# Fitting an antibody Fv to a bacterial ribosome-associated protein

A lone tryptophan sits in a loop of our target, the bacterial sigma 54 modulation protein / S30EA ribosomal protein. The site around it includes other loops and parts of helices and strands.

Target sequence: MQVSFVQRQFNASDELKKLIEDKAERRFGHLLPDDSEIRVLLATEKAKTVFEVSVTTWGEIFKSQETTADLYPIIDVVFEKVERQIQKKKDMFQERRTGGRR

Starting Fv: VH: QVQLQESGPGLVKPSETLSVTCTVSGGPVIDPFISLGWIRQPPGKGLEWIGSIGSSGRPYYNPSLKSRVTISVDTSKNQFSLKLSSVTAADTAVYYCARKDFKFGSSPDDGPTTFISHWGQGTLVTVSS VL: DIQMTQSPSTLSASVGDSVTITCRASQSISSRLAWYQQKPGKAPKLLIYKASNLQSGVPSRFSGSGSGTEFTLTISSLQPDDFATYYCQQGYRFPYTFGQGTKLEIK

Predicted starting complex, target first:
Amino acid sequence: MQVSFVQRQFNASDELKKLIEDKAERRFGHLLPDDSEIRVLLATEKAKTVFEVSVTTWGEIFKSQETTADLYPIIDVVFEKVERQIQKKKDMFQERRTGGRR
Amino acid sequence: QVQLQESGPGLVKPSETLSVTCTVSGGPVIDPFISLGWIRQPPGKGLEWIGSIGSSGRPYYNPSLKSRVTISVDTSKNQFSLKLSSVTAADTAVYYCARKDFKFGSSPDDGPTTFISHWGQGTLVTVSS
Amino acid sequence: DIQMTQSPSTLSASVGDSVTITCRASQSISSRLAWYQQKPGKAPKLLIYKASNLQSGVPSRFSGSGSGTEFTLTISSLQPDDFATYYCQQGYRFPYTFGQGTKLEIK
């Protein structure tokens, strides 16, 4: 699983990047293949931060974005929204394998 | 039942490219629940992860080898391949192809991070002048 | 990288004995540990996944336990077929490293 950062008018500290990388591993490491991609967008737009997490896996993209005056409380919210999308897709795959018609 | 069979050159000269192909039968090379990979074992020594490739088609390499490694998939032949460039005697090993089947966990701590469920028989590649 | 250390490196035992092999991780890996068996000239075979789950087709005399940093493989009532080399592997963080191996030899 690879995490990449896209920063636009935003200079993330190494500590912030490590925090985000550790959350991605904790949240997604049990759900995703090794070759999954995680793209994190950090951008400043006026007085607010744009924070987006995009996960590319299974030939699909799962993402959520928030714009906030206070980044740190929103990090978990964005990760949770993406995790819910991935979990829903995982459940659909498991239904196919256990309830297969062939 | 899934079977994996390696084929390779047996002998490769130093500085050249080592190439091994894995043919998969009884199952696909692209599936959301599968990852395919390469493991090597120098004679009389332990196991080393080389890299893997999943349904996205993007390979994931051990950093110790990353600049020399290419893993690719040929769906028309149901095969996947390893190329390792600029080889030395240290690259002499048995090369195993491997299939990882994901078993999803119920919580973050359970981990569906797969473990190798199927191995090929292995093919020895010797690097010698 | 997460280092995996097995002990002992070599273990001698008799048929009918029970043995335990230990694997220690350099940091917590939760329960993301596998055990493999390898016989000379053969590919490794998966025995245990997620620390304690027995792979299909593996005899019930094999069992695994542990979480965090310390893990054990136990083989009760050893059979002649069980004399082999055993490897642990962490599946927590890439690169997914292996222990150095434990050779189980007949006494």

No experiment stands behind these structures or binding outcomes; all are predictions. Binder residues carry a VH or VL label and are numbered sequentially along each chain, while unlabelled residues belong to the target. The starting Fv, which the modelling cannot place reliably, is our first running best.

## Mutant 1

Swapping VH R58I in CDR-H2 and VH F102V in CDR-H3 hurts predicted binding. One swap removes a charge and the other an aromatic ring, but neither design docks convincingly, so contacts cannot explain the loss.

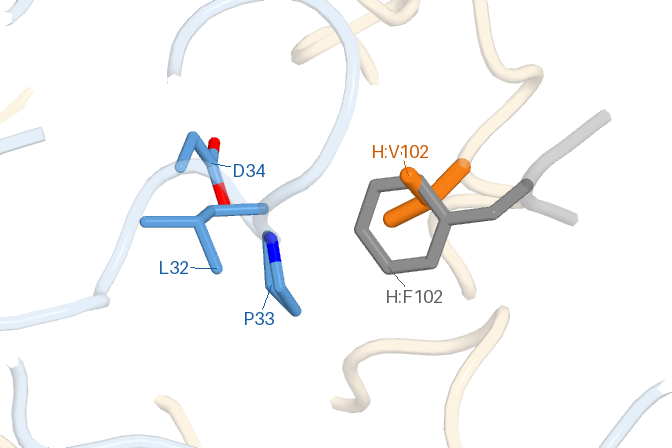
VH F102V near target L32, P33 and D34, with the old side chain gray, the new one orange and the target blue. The close-ups each come from a single predicted structure, whose polar contacts are dashed; the text goes by what most predictions agree on, which may be fewer bonds.

## Mutant 2

For VH F33L, VH G111I and VL F94Y, the prediction is a gain of affinity. A definite binding position emerges. In CDR-H1, VH L33 lies against F93 and R97, while in CDR-L3, VL Y94 meets Q2 and D35. In CDR-H3, VH I111 only grazes G29.

Tyrosine's hydroxyl may suit its polar neighbours, though no swap can be credited alone. This mutant becomes the running best.

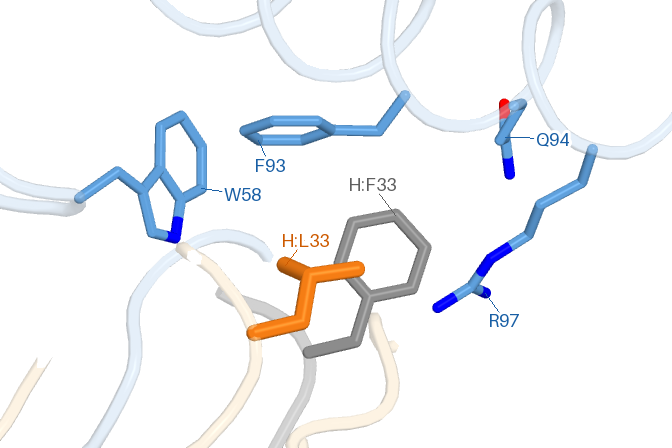
VH F33L beside target W58, F93, Q94 and R97.

## Mutant 3

With VH L33W and VH F104M, the modelled interaction suffers badly. In the running best, VH L33 rests on F93 and R97, and VH F104 in CDR-H3 nestles against L31, W58 and K90. The mutant has no dependable placement. Tryptophan may be too bulky, or methionine may replace the flat ring poorly.

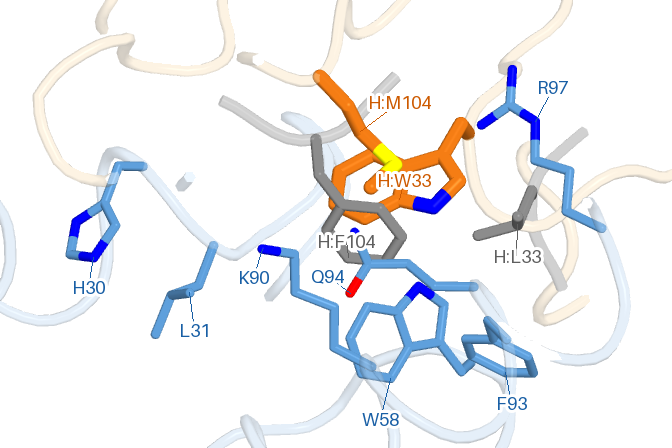
VH F104M and VH L33W with target L31, W58, K90, F93 and R97.

## Mutant 4

The complex bearing VH L33Q, VH D110H and VH I111H is predicted to be far looser than the running best. Its geometry becomes uncertain. The two replaced CDR-H3 residues only brush H30 and G29, whereas VH L33 has a real contact with F93 and R97. Polar glutamine is therefore a suspect, although the histidines could also disturb their loop.

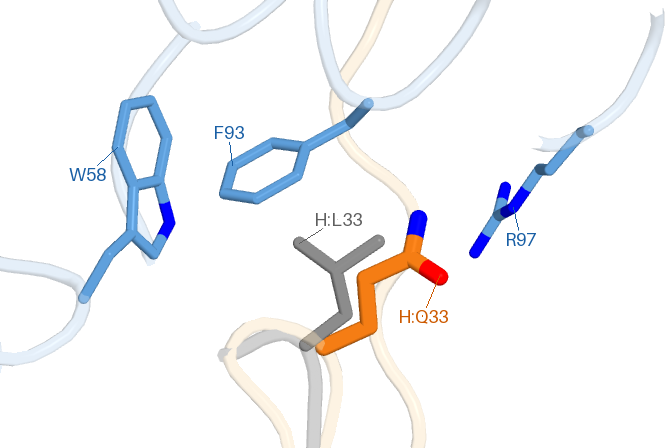
VH L33Q, overlaid on the earlier pose, with target W58, F93 and R97.

## Mutant 5

VH S107L with VL R32N sends predicted affinity sharply down, and no clear docking remains. Beforehand, VH S107 in CDR-H3 skims H30, and VL R32 in CDR-L1 lightly meets E25, G29 and D34. Losing a positive charge near two acids could matter, but such faint contacts explain little.

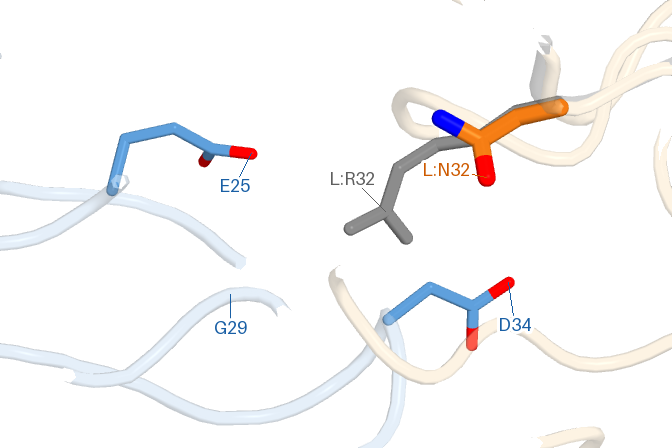
VL R32N, overlaid on the earlier pose, with target E25, G29 and D34.

## Mutant 6

Evaluating VH F102L with VH S107K shows much poorer computed binding. The ring of VH F102 lies on L32 and P33 in the running best, and the mutant cannot be positioned with confidence. Leucine may cover that nonpolar patch less well, or lysine may be unwelcome near H30.

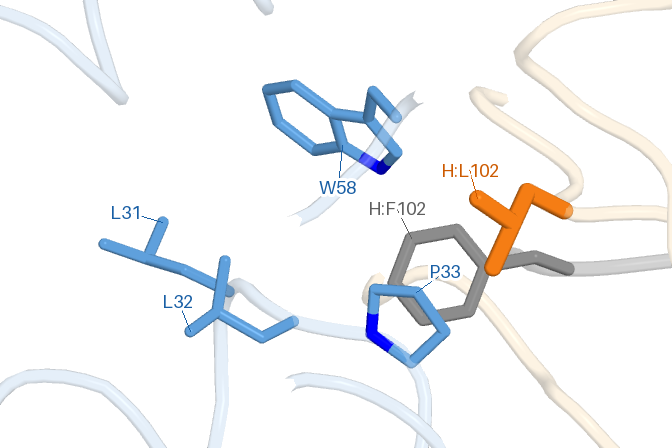
VH F102L with target L31, L32, P33 and W58.

## Mutant 7

For VH F102D and VL Y94D, the forecast is a large loss of affinity. Two aromatic contacts, one with L32 and P33 and one with Q2 and D35, give way to an unresolved complex. In the old arrangement, one carboxylate would face nonpolar residues and the other an acid, both plausibly costly.

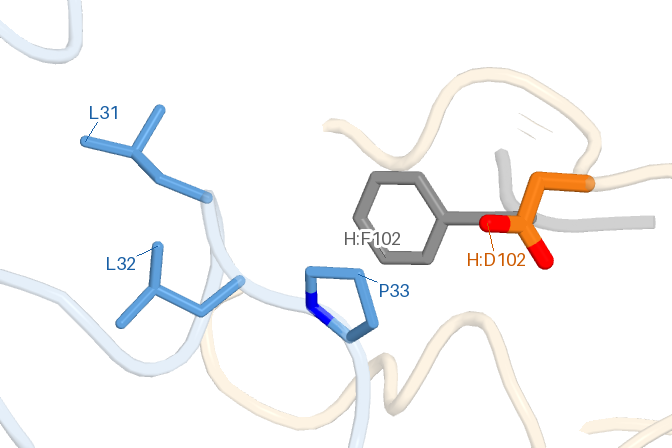
VH F102D, overlaid on the earlier pose, with target L31, L32 and P33.

## Mutant 8

The predicted interaction suffers with VH T114A and VL G91D, and the placement becomes unreliable. Both sit near D34: VH T114 in CDR-H3 hydrogen-bonds to it, and VL G91 in CDR-L3 just reaches it. Alanine cannot make that side-chain bond, and the new aspartate may repel D34.

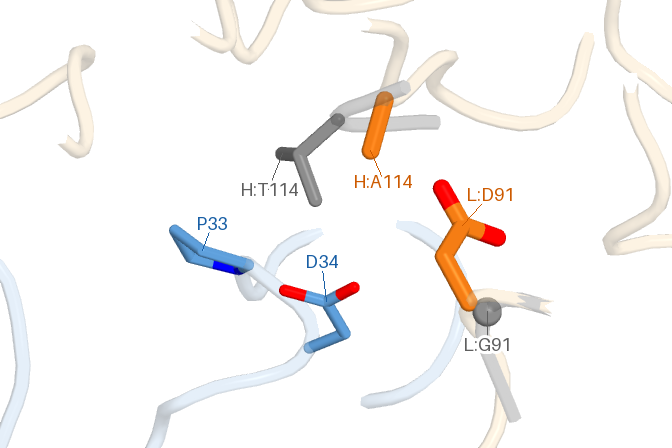
VH T114A and VL G91D, overlaid on the earlier pose, with target P33 and D34.

## Mutant 9

VH P32T, VH S56R and VL R32L give a complex expected to be much looser than the running best. No firm arrangement survives. VH P32 in CDR-H1 otherwise sits against W58 and F93, while VH S56 in CDR-H2 grazes G59. Proline probably suits those aromatic rings, but the loss of VL R32's charge and the added bulk at VH 56 confound the test.

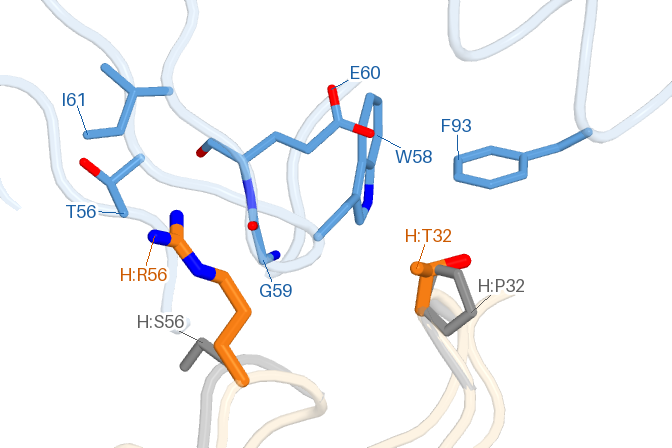
VH S56R and VH P32T, overlaid on the earlier pose, with target W58, G59 and F93.

## Mutant 10

With VH I111S and VH P112S, predicted affinity goes sharply up. VH S111 makes only glancing contact, much like the isoleucine. VH P112 simply leans on G29 and H30, but its serine replacement keeps the H30 contact and hydrogen-bonds to the backbone of G29 and L32, including a backbone-to-backbone bond with G29.

Serine offers a hydroxyl and a backbone NH, both absent from proline. These likely contribute, although the swaps are not tested separately. The gain comes despite losing the hydrogen bond from VH T114 to D34. This is the new running best.

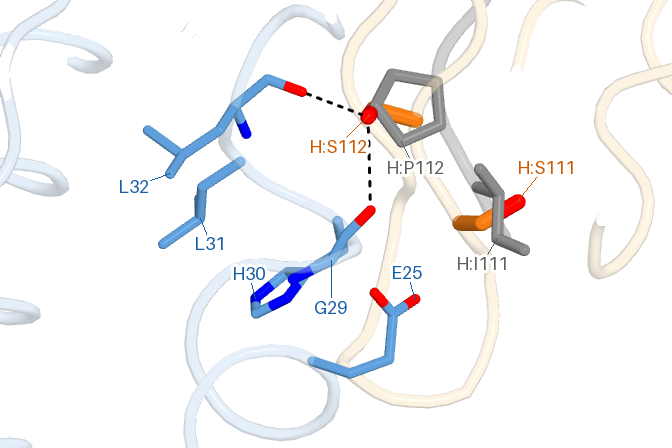
VH P112S and VH I111S with target G29, H30, L31 and L32.

## Mutant 11

VH S107A with VL R93N greatly hurts modelled binding. Alanine brushes H30 as serine does. In CDR-L3, VL R93 has no consistent partner, and asparagine only just reaches Q2. The contacts do not account for the drop.

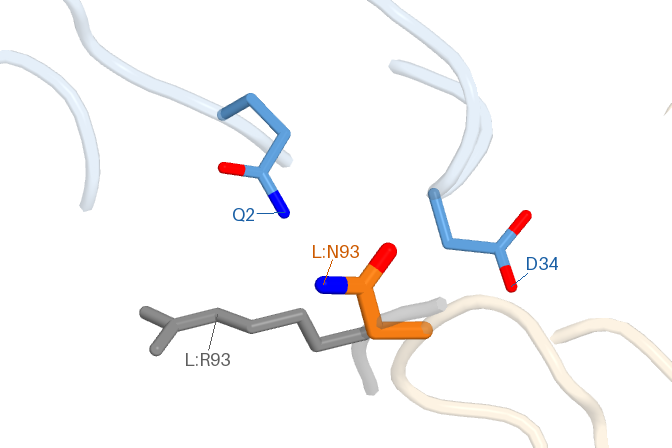
VL R93N with target Q2 and D34.

## Mutant 12

For VH S107A and VL Y92M, the predicted outcome is a loss of affinity. The light touch on H30 persists, and methionine in CDR-L3 skims M1 and D34 just as tyrosine does. Again, the contacts leave the cause open.

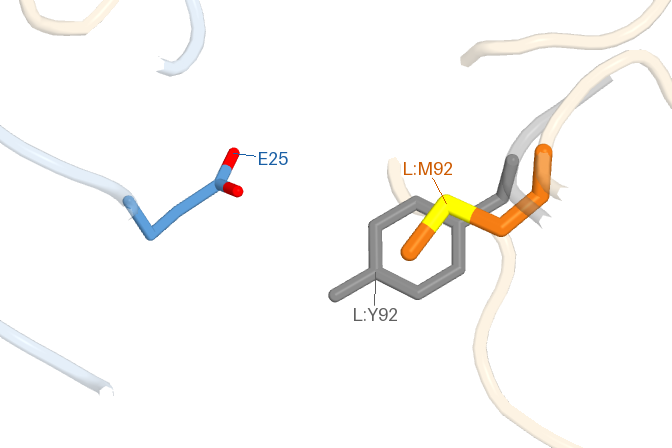
VL Y92M beside target E25.

## Mutant 13

The computed interaction suffers heavily with VH L33Q and VH G105N, leaving no trustworthy docking. Glutamine again replaces the leucine on F93 and R97. In the running best, VH G105 in CDR-H3 forms a backbone-to-backbone hydrogen bond with H30, and a side chain there may hinder that close approach.

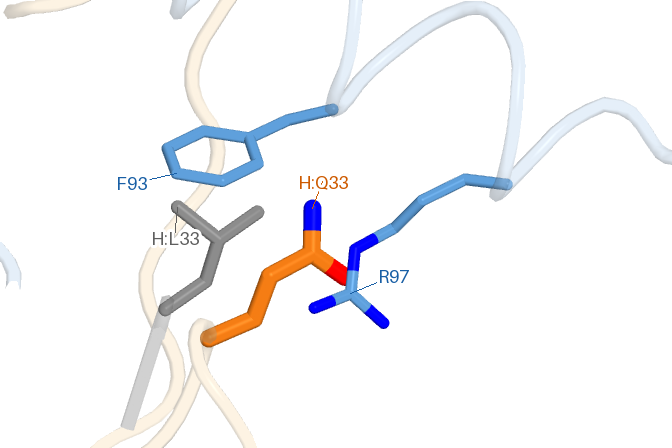
VH L33Q, overlaid on the earlier pose, with target F93 and R97.

## Mutant 14

Combining VH S107A, VL Y92M and VL R93N gives a complex predicted to be far looser than the running best. The swapped residues still make only marginal contacts, and VL Y94 loses its packing on D35.

This is mutant 12 plus VL R93N, and its loss is larger, which implicates that swap. Perhaps the arginine supports CDR-L3 or helps attract the acidic target loop.

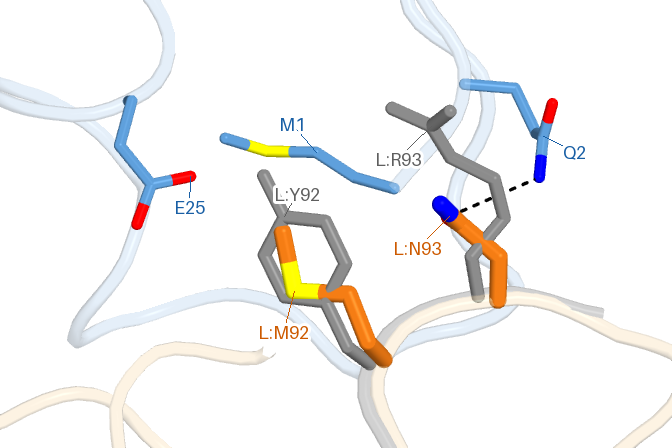
VL Y92M and VL R93N with target M1, Q2 and E25.

## Mutant 15

VH L33F with VH F115E moves predicted affinity up. The restored phenylalanine rests on F93 and R97, as leucine does, and position 115 in CDR-H3 has no lasting target contact before or after.

New contacts appear elsewhere: VH Y60 meets E37, VH K100 forms a salt bridge with D34, and VH F102 reaches L31. The loops may have settled differently, though we cannot say through which swap. Both are kept.

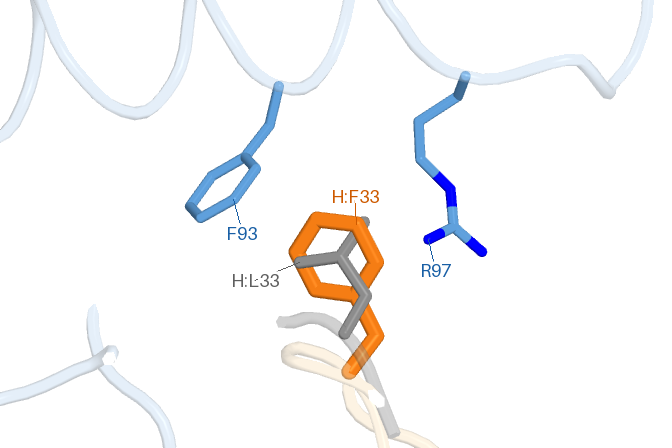
VH L33F against target F93 and R97.

## What the target asks of a binder

Mutant 15 is the best design overall: VH: QVQLQESGPGLVKPSETLSVTCTVSGGPVIDPFISLGWIRQPPGKGLEWIGSIGSSGRPYYNPSLKSRVTISVDTSKNQFSLKLSSVTAADTAVYYCARKDFKFGSSPDDSSTTEISHWGQGTLVTVSS VL: DIQMTQSPSTLSASVGDSVTITCRASQSISSRLAWYQQKPGKAPKLLIYKASNLQSGVPSRFSGSGSGTEFTLTISSLQPDDFATYYCQQGYRYPYTFGQGTKLEIK

It differs from the start by VH G111S, VH P112S, VH F115E and VL F94Y. Its predicted binding is far better, with moderate confidence in the interface.

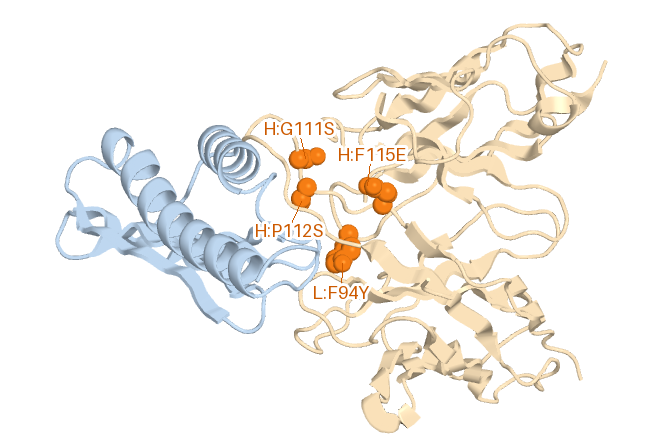
The final complex, with the target pale blue, the binder pale orange and side chains that differ from the start as orange spheres.

The predictions favor nonpolar cover for the target's hydrophobic patches. VH P32 and VH F33 meet F93, VH F104 meets L31, W58 and K90, and VH F102 covers L31 to P33. Phenylalanine or leucine serves at VH 33. Along the backbone from G29 to L32, small hydrogen-bonding residues are favored, namely VH G105 and VH S112.

The target's acids take positive charges and tyrosines. VL R32 pairs with E25, VH K100 with D34 and VH R58 with E37, while VH Y60, VL Y94 and VL Y96 add packing and hydrogen bonds.

Most swaps are tested in combination, so the cautions are tentative. The predictions argue against glutamine or tryptophan at VH 33, losing the rings at VH 102 and 104, and placing acids near D34 and D35. They also favor keeping VH S107 and VL R93, despite how little either touches the target.